# Nanobody substitutions against a Sporosarcina DUF2524 protein

The surface this nanobody covered on its target, a DUF2524 family protein from an unclassified Sporosarcina, consisted of two helical stretches and the loop between them. Alanines and larger aliphatic residues lay there among polar and charged side chains. Every structure described here, and every gain, loss or lack of effect, was estimated by computation rather than measured.

Target sequence: MIDRIPDELEITKQQLALCKQQDCLLEKIEMKLHAMKKIAQYAAEHELTLEERTRQNKELEEHQSIIRGLEQEYGELLKQRRNDFPLQ

Starting nanobody (VHH): EVQLVESGGGLVQPGGSLRLSCAASGVTSSNSVMGWFRQAPGKGREFVATHLLTSRSGRTNYADSVKGRFTISRDNAGNSVYLQMNSLRAEDTAVYYCLFLPFGSSGEAGLYKYWGQGTQVTVSS

Folding the sequences together gives this model.
């Protein structure tokens, strides 16, 4: 049997795997956003020194950098869906 | 150069509703906290609600005393914040101050916390 077009079952399994990968990435993003929320709330409620604010901003930038990486991975999954399941 | 313009305060009966607005200008940052604090006569300033915006995601936080009654929201550009206040009570009477707290890569401006002038909310029959 020459494989010219994947059967419907294999396509469905691949779509499910992509959905699971997307959910995992979104969960990791949510965790980092929650950590950022706690840091930001503390700064909103307290008077911090310039040194403390600088340290918090560095920590926030680290979380943002991780989020940007995860968003890039999410974008690559979207490109894979378009390539594997092309539509008109 | 950062300016915060608040509006929407006023006099309202218990059980009524008000919507506060605050617009920030002079800073462009998609990574920031905006929110509301309030100060009743003879008391310190207390937290009401905040909205953290990063990239396209938002996170809200509320004081326990306002949960379920107040809703904070932010426009798509991220420079304006709103507070929908429902089921108002006499103890909600205060001057409400808008907060803008940038984060991330805004240079030295991103290290400061900015407050509005305040808008009076009075809940009285």
């Amino acid at each position: 049997m020459i494989d010219r077009i994947p059967d419907e079952l294999e396509i469905t399994k691949q779509q499910l795997a992509l959905c699971k990968q997307q959910d995992c990435l979104l969960e990791k993003i949510e965790m980092k956003l929650h950590a950022m929320k706690k840091i930001a709330q503390y700064a909103a409620e307290h008077e911090l020194t310039l040194e403390e604010r600088t340290r918090q901003n560095k920590e926030l930038e680290e979380h943002q950098s991780i989020i940007r990486g995860l968003e890039q991975e999410y974008g690559e999954l979207l490109k894979q869906r378009r390539n594997d399941f092309p539509l008109q | 150069e950062v300016q915060l313009v608040e509006s929407g305060g006023g006099l309202v009966q218990p059980g009524g509703s008000l919507r506060l607005s605050c617009a920030a200008s002079g800073v462009t940052s998609s990574n920031s906290v905006m929110g509301w604090f309030r100060q009743a006569p003879g008391k310190g300033r207390e937290f009401v609600a905040t909205h953290l915006l990063t990239s396209r995601s938002g996170r809200t936080n509320y004081a326990d005393s306002v949960k379920g009654r107040f809703t904070i929201s932010r426009d798509n550009a991220g420079n304006s914040v709103y507070l929908q206040m429902n089921s108002l009570r006499a103890e909600d009477t205060a001057v409400y101050y808008c907060l803008f707290l940038p984060f991330g890569s805004s240079g030295e401006a991103g290290l400061y916390k900015y407050w509005g002038q305040g808008t009076q909310v009075t809940v009285s029959s």

Numbering is sequential along each chain, with no antibody scheme applied. All substitutions were in the binder, and each round was compared with the working design, meaning the best one up to that point.

## Round 1: K113→S

K113→S in CDR3 was predicted to weaken binding greatly. The lysine had hydrogen-bonded to the backbone of target A43, A44 and H46 and formed a salt bridge with E47. The variant had no reliable pose, and serine was probably too short to reach that helix end.

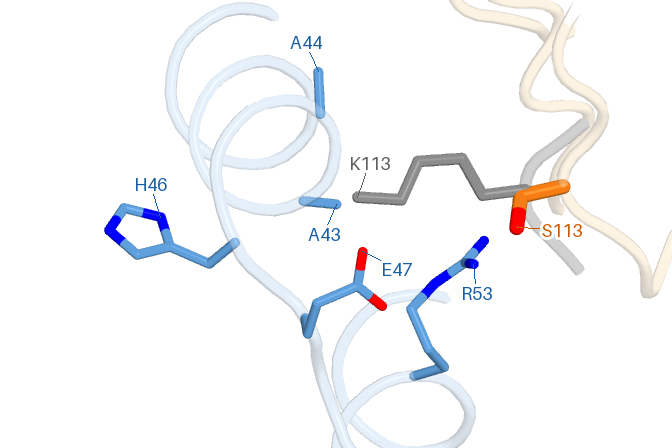
K113→S overlaid on the earlier pose near target A43, A44, H46 and E47, with the old side chain gray, the new one orange and target residues blue. In every panel, a dashed line is a polar contact in that particular model; a bond that most other predictions lack is treated as absent in the text.

## Round 2: L101→G and F103→H

The calculation strongly disfavored the CDR3 pair L101→G and F103→H. L101 had rested on target A43 and A44, and F103 on target A40 and L60. Stripping away this hydrophobic cover could explain why no convincing complex emerged, though neither substitution could be blamed individually.

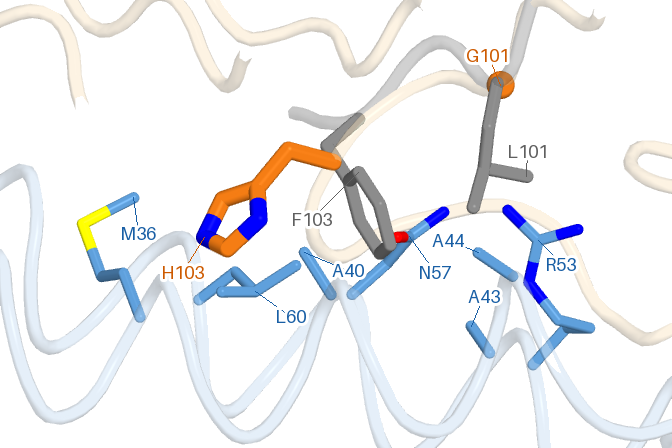
L101→G and F103→H overlaid on the earlier pose near target A40, A43, A44 and L60.

## Round 3: L99→Q

L99→Q in CDR3 left predicted binding about the same. Glutamine kept leucine's contact with target A44 and added a hydrogen bond to its backbone, while the backbone of binder G104 gained one to target N57. The cost of taking an amide out of water may have offset these gains. Leucine stayed.

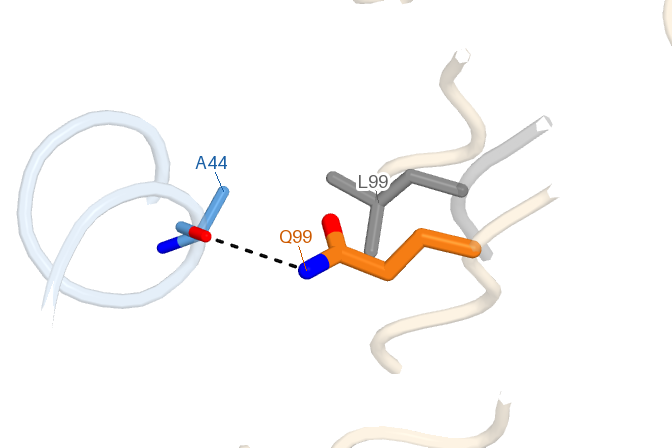
L99→Q beside target A44.

## Round 4: T50→Q

T50→Q in CDR2 gave a poorer predicted binder. Threonine had hydrogen-bonded to target Q41, whereas the variant could not be placed with confidence. Glutamine can also form hydrogen bonds, so its extra length may have been the difficulty.

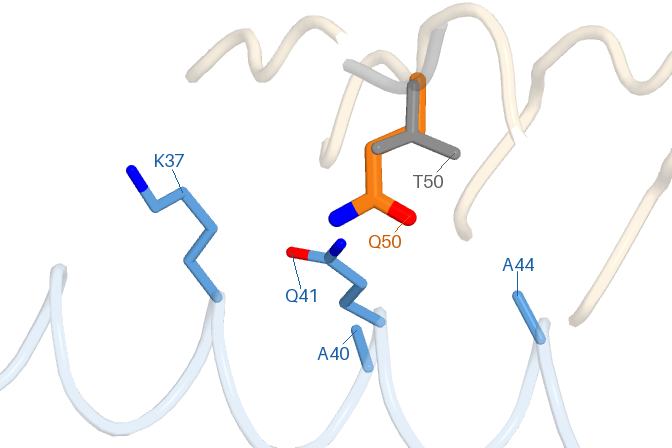
T50→Q near target K37, A40, Q41 and A44.

## Round 5: L52→P

With L52→P in CDR2, the modelled interface deteriorated sharply. Leucine had lain against target M36, K37 and A40, and no dependable pose was found without it. Proline has less reach, restricts the backbone and lacks an amide hydrogen, so it may have disturbed both packing and loop shape. The starting sequence remained the working design.

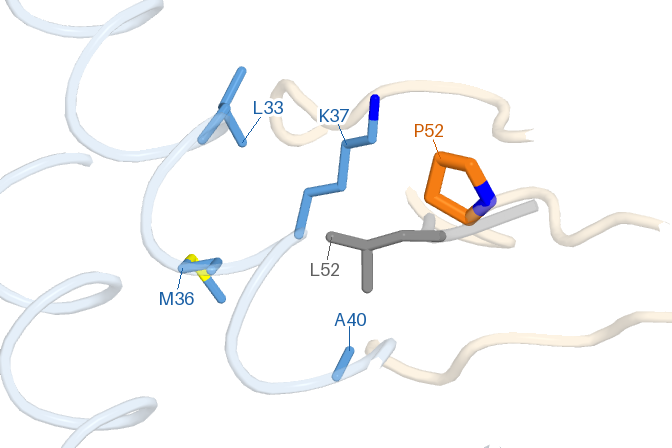
L52→P overlaid on the earlier pose near target M36, K37 and A40.

## Round 6: S55→Y and Y112→T

The calculation favored S55→Y in CDR2 combined with Y112→T in CDR3. S55 had lacked a stable partner, while the longer tyrosine hydrogen-bonded to target E71. Y112 had only grazed target R53, while threonine hydrogen-bonded to it.

Binder F103 also gained contact with target M36, and binder L111 lost its backbone hydrogen bond to target R53. Either substitution could have supplied the benefit, and both entered the working design.

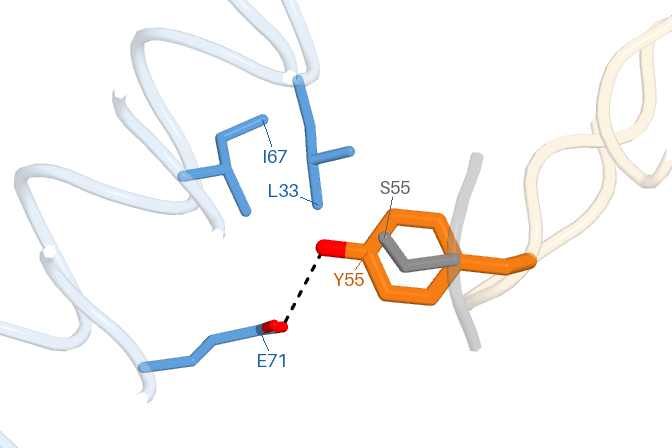
S55→Y near target L33, I67 and E71.

## Round 7: T50→I and L99→N

The variant with T50→I in CDR2 and L99→N in CDR3 was inferior by the score and was dropped. Isoleucine traded the hydrogen bond to target Q41 for packing against Q41, A44 and E45, and asparagine failed to keep leucine's contact with target A44. Binder E108 also lost a backbone hydrogen bond to target R53, and binder L111 lost contact with target A43. Either substitution, or both, could have been responsible.

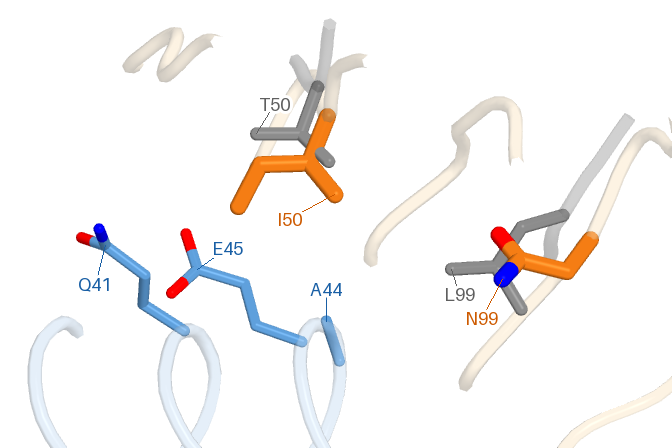
T50→I and L99→N near target Q41, A44 and E45.

## Round 8: L52→M

L52→M in CDR2 was neutral in the calculation, so leucine was retained. Methionine covered target K37, A40 and Q41 as leucine had, suggesting that a similarly sized hydrophobic side chain would serve. Binder R56 lost contact with target L33, and binder E108 its backbone bond to target R53, without evident net cost.

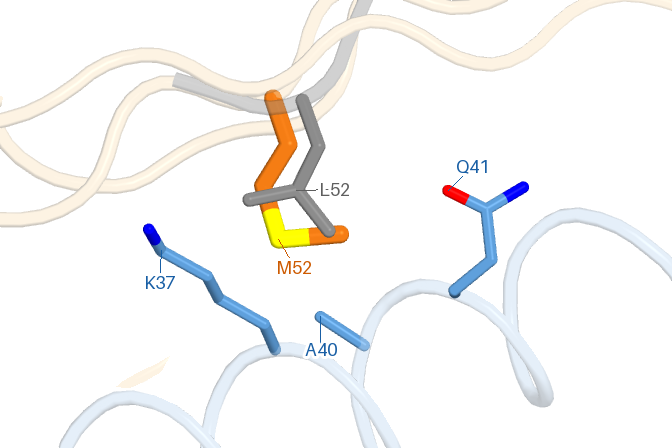
L52→M against target K37, A40 and Q41.

## Round 9: L101→N

L101→N in CDR3 was predicted to weaken binding and was not kept. Leucine had covered target A43 and A44, but the variant's placement was uncertain. Alanine methyl groups offer an amide no hydrogen-bonding partner, which probably made this patch a poor home for asparagine.

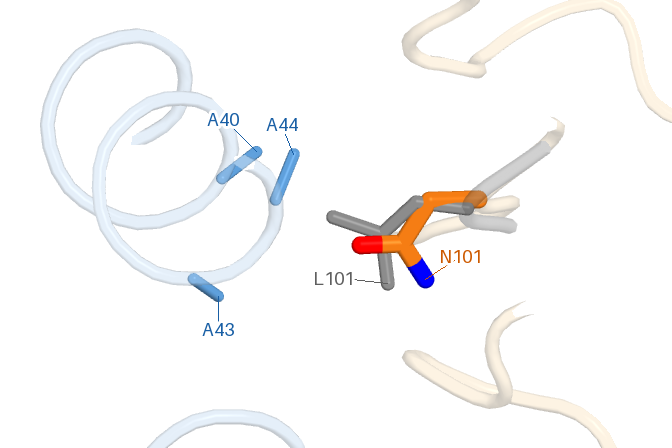
L101→N near target A40, A43 and A44.

## Round 10: K113→R

K113→R in CDR3 produced a better predicted binder and was carried forward. Lysine had touched target A44 and bonded to the backbone of A43, A44 and H46. Of those bonds, arginine kept only that to A44, but it lay along A44, H46 and E47 and made a salt bridge with E47, which lysine no longer did in the working design. Its broad guanidinium group may have suited this loop, even though binder F103 lost contact with target M36.

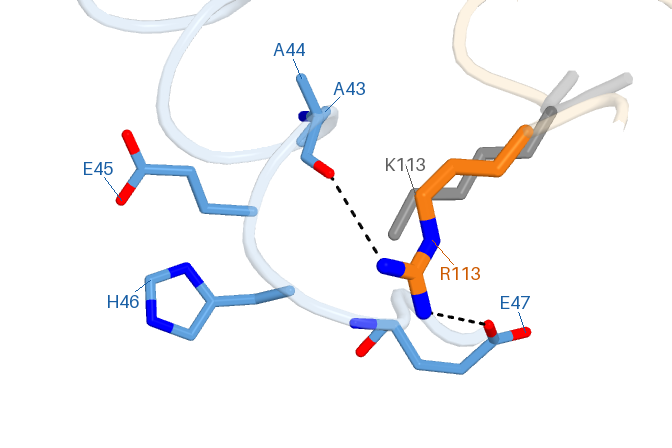
K113→R near target A43, A44, H46 and E47.

## Round 11: T54→L

With T54→L in CDR2, the modelled interface improved. Threonine had contacted only target K37 in the working design, whereas leucine reached L33 and M36 too, plausibly burying more nonpolar surface.

Binder Y55 left target E71 for L33, which binder R56 ceased to touch. Binder S105 and G110 gained hydrogen bonds to target Q64 and N57, respectively, so the benefit may not have been purely local. L54 joined the working design.

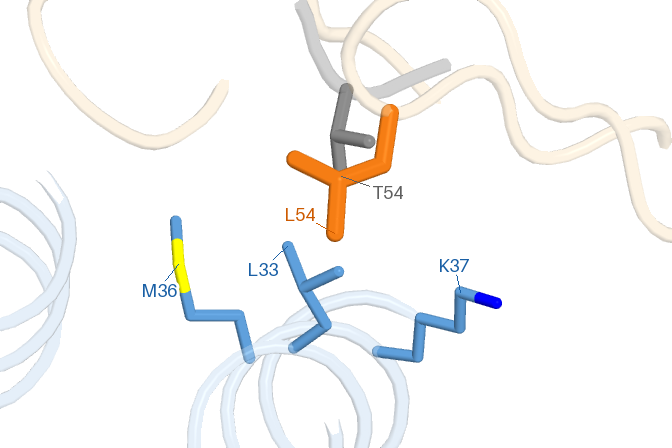
T54→L against target L33, M36 and K37.

## Round 12: L52→M

Repeated in this altered CDR2, L52→M made no appreciable difference to predicted binding. Both side chains met target K37, A40 and Q41, and a new contact between binder L101 and target A40 brought no clear advantage. The working design kept leucine.

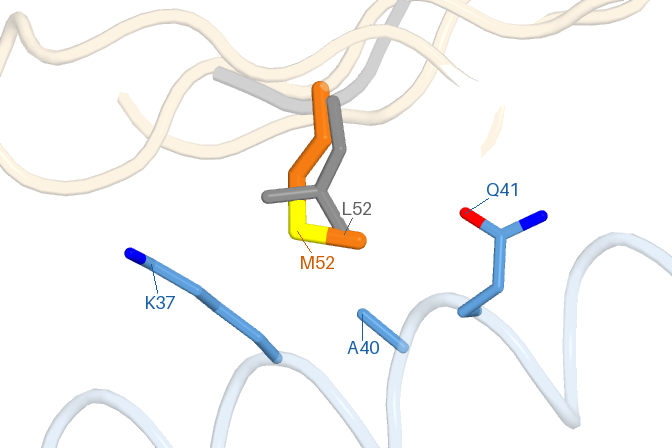
L52→M beside target K37, A40 and Q41.

## Round 13: S105→Q and L111→Y

Together, S105→Q and L111→Y in CDR3 were far inferior by the score. S105 had hydrogen-bonded to target Q64, and L111 had nestled among target I39, A43, L48, R53, Q56, N57 and L60. No trustworthy pose resulted. Tyrosine may have been too bulky for that pocket, although the effect of the glutamine could not be separated out.

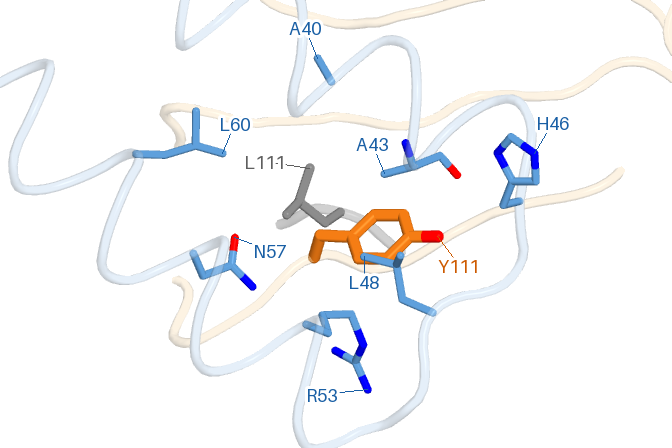
L111→Y overlaid on the earlier pose near target A43, L48, R53, N57 and L60.

## Round 14: L111→A

L111→A made a much poorer predicted binder. Leucine had bridged both target helices and loop residue L48, and the alanine variant had no well-defined placement. A lone methyl group presumably left most of the pocket unfilled.

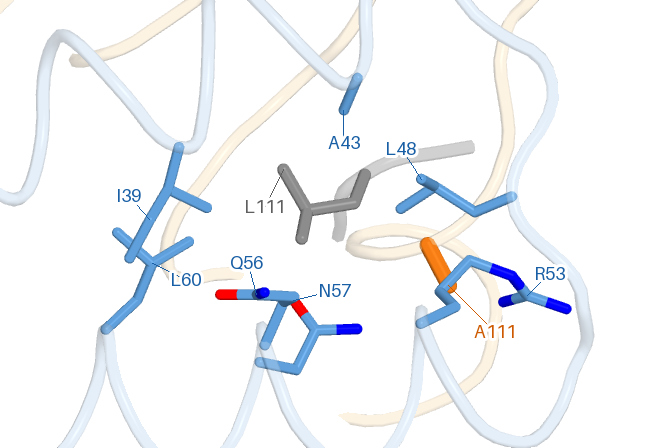
L111→A overlaid on the earlier pose among target I39, A43, L48 and L60.

## Round 15: L111→I

L111→I was disfavored by the calculation. Isoleucine retained target A43, Q56, N57 and L60 but lost I39, L48 and R53. Since the two side chains are isomers, this suggested that shape mattered as well as hydrophobicity, with branching near the backbone fitting less well. L111 stayed.

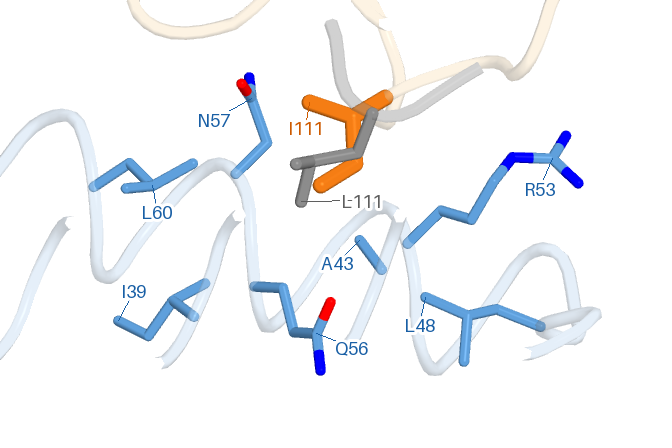
L111→I among target I39, A43, L48, R53, Q56, N57 and L60.

## Round 16: T112→P

T112→P in CDR3 was predicted to weaken binding severely and was discarded. Threonine had hydrogen-bonded to target R53, and the variant yielded no reliable complex. Proline removed the hydroxyl and may also have distorted the backbone that positioned neighboring binder L111.

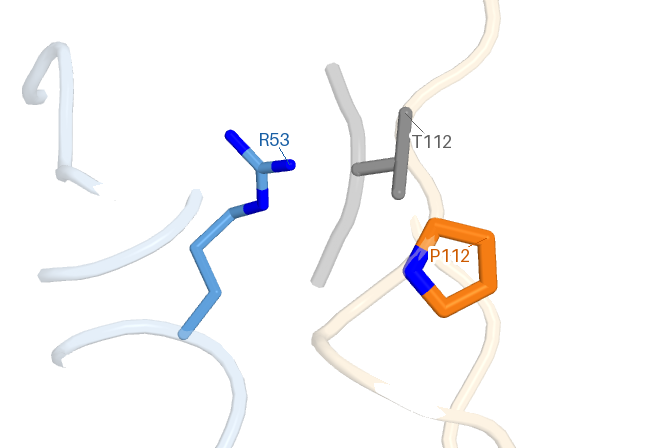
T112→P overlaid on the earlier pose beside target R53.

## Round 17: R113→Q

R113→Q in CDR3 was roughly equivalent by the score, so arginine remained. Glutamine gave up arginine's packing against target A44, H46 and E47 but hydrogen-bonded to the backbone of A43 and H46 as well as A44. Binder L52 lost contact with target A40. Positive charge thus appeared dispensable, provided a hydrogen-bond donor could reach the target backbone.

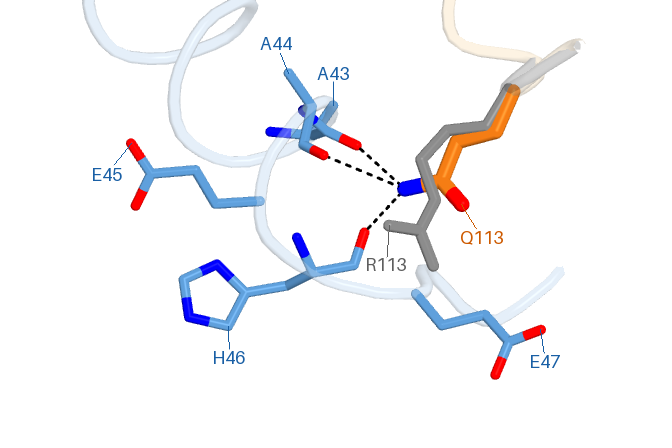
R113→Q near target A43, A44, H46 and E47.

## Round 18: R59→K and S105→V

With R59→K in CDR2 and S105→V in CDR3, predicted binding was essentially unchanged, and neither was adopted. R59 had only brushed target H34 and K37, and lysine likewise skimmed K37. Valine lost serine's hydrogen bonds to target Q64, but its backbone and that of binder G104 bonded to target N57. Those gains may have balanced the losses, which included binder G110's bond to target N57 and binder L111's contacts with target I39 and L48.

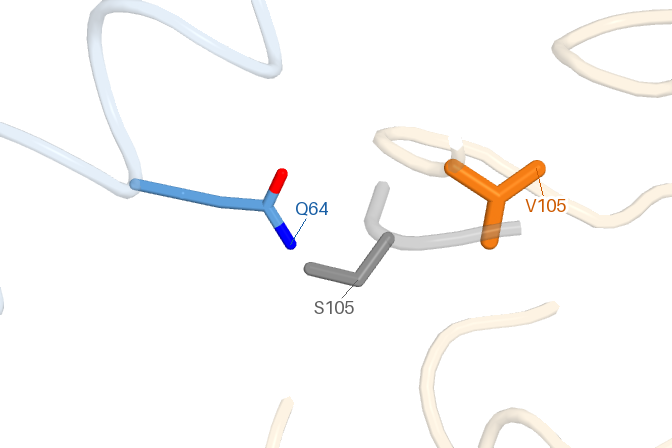
S105→V beside target Q64.

## The resulting design and what the target prefers

The best design came from round 11 and carried T54→L, S55→Y, Y112→T and K113→R. It was a far better predicted binder than the starting nanobody, with a confidently modelled interface.

Final sequence: EVQLVESGGGLVQPGGSLRLSCAASGVTSSNSVMGWFRQAPGKGREFVATHLLLYRSGRTNYADSVKGRFTISRDNAGNSVYLQMNSLRAEDTAVYYCLFLPFGSSGEAGLTRYWGQGTQVTVSS

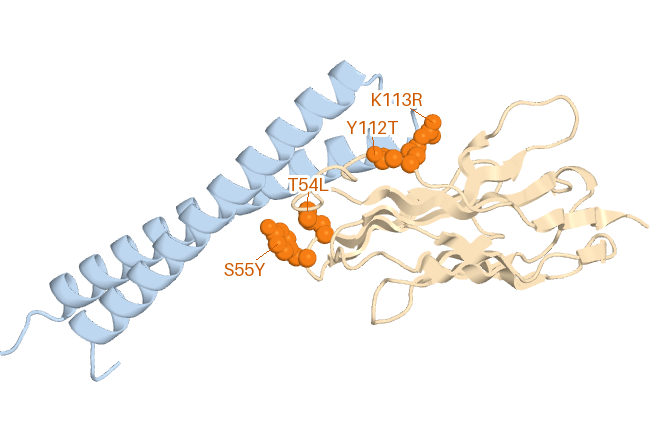
The whole final complex, with the target pale blue, the binder pale orange and side chains that differ from the start as orange spheres.

The predictions favored well-fitted hydrophobic side chains on the target helices. Binder L111 filled the pocket bounded by target I39, A43, L48 and L60, binder L101 and F103 covered the alanine patch, and binder L54 reached target L33 and M36. Binder position 52 accepted leucine or methionine, and position 99 leucine or glutamine.

Around that core, they favored a long hydrogen-bond donor at binder position 113, either arginine or glutamine, and the small T50 facing target Q41. Binder Y55 and T112 were supported as a pair. The changes to avoid, by these estimates, were proline at 52 or 112, serine at 113, glutamine at 50, a polar replacement such as asparagine at 101, and shrinking or reshaping L111.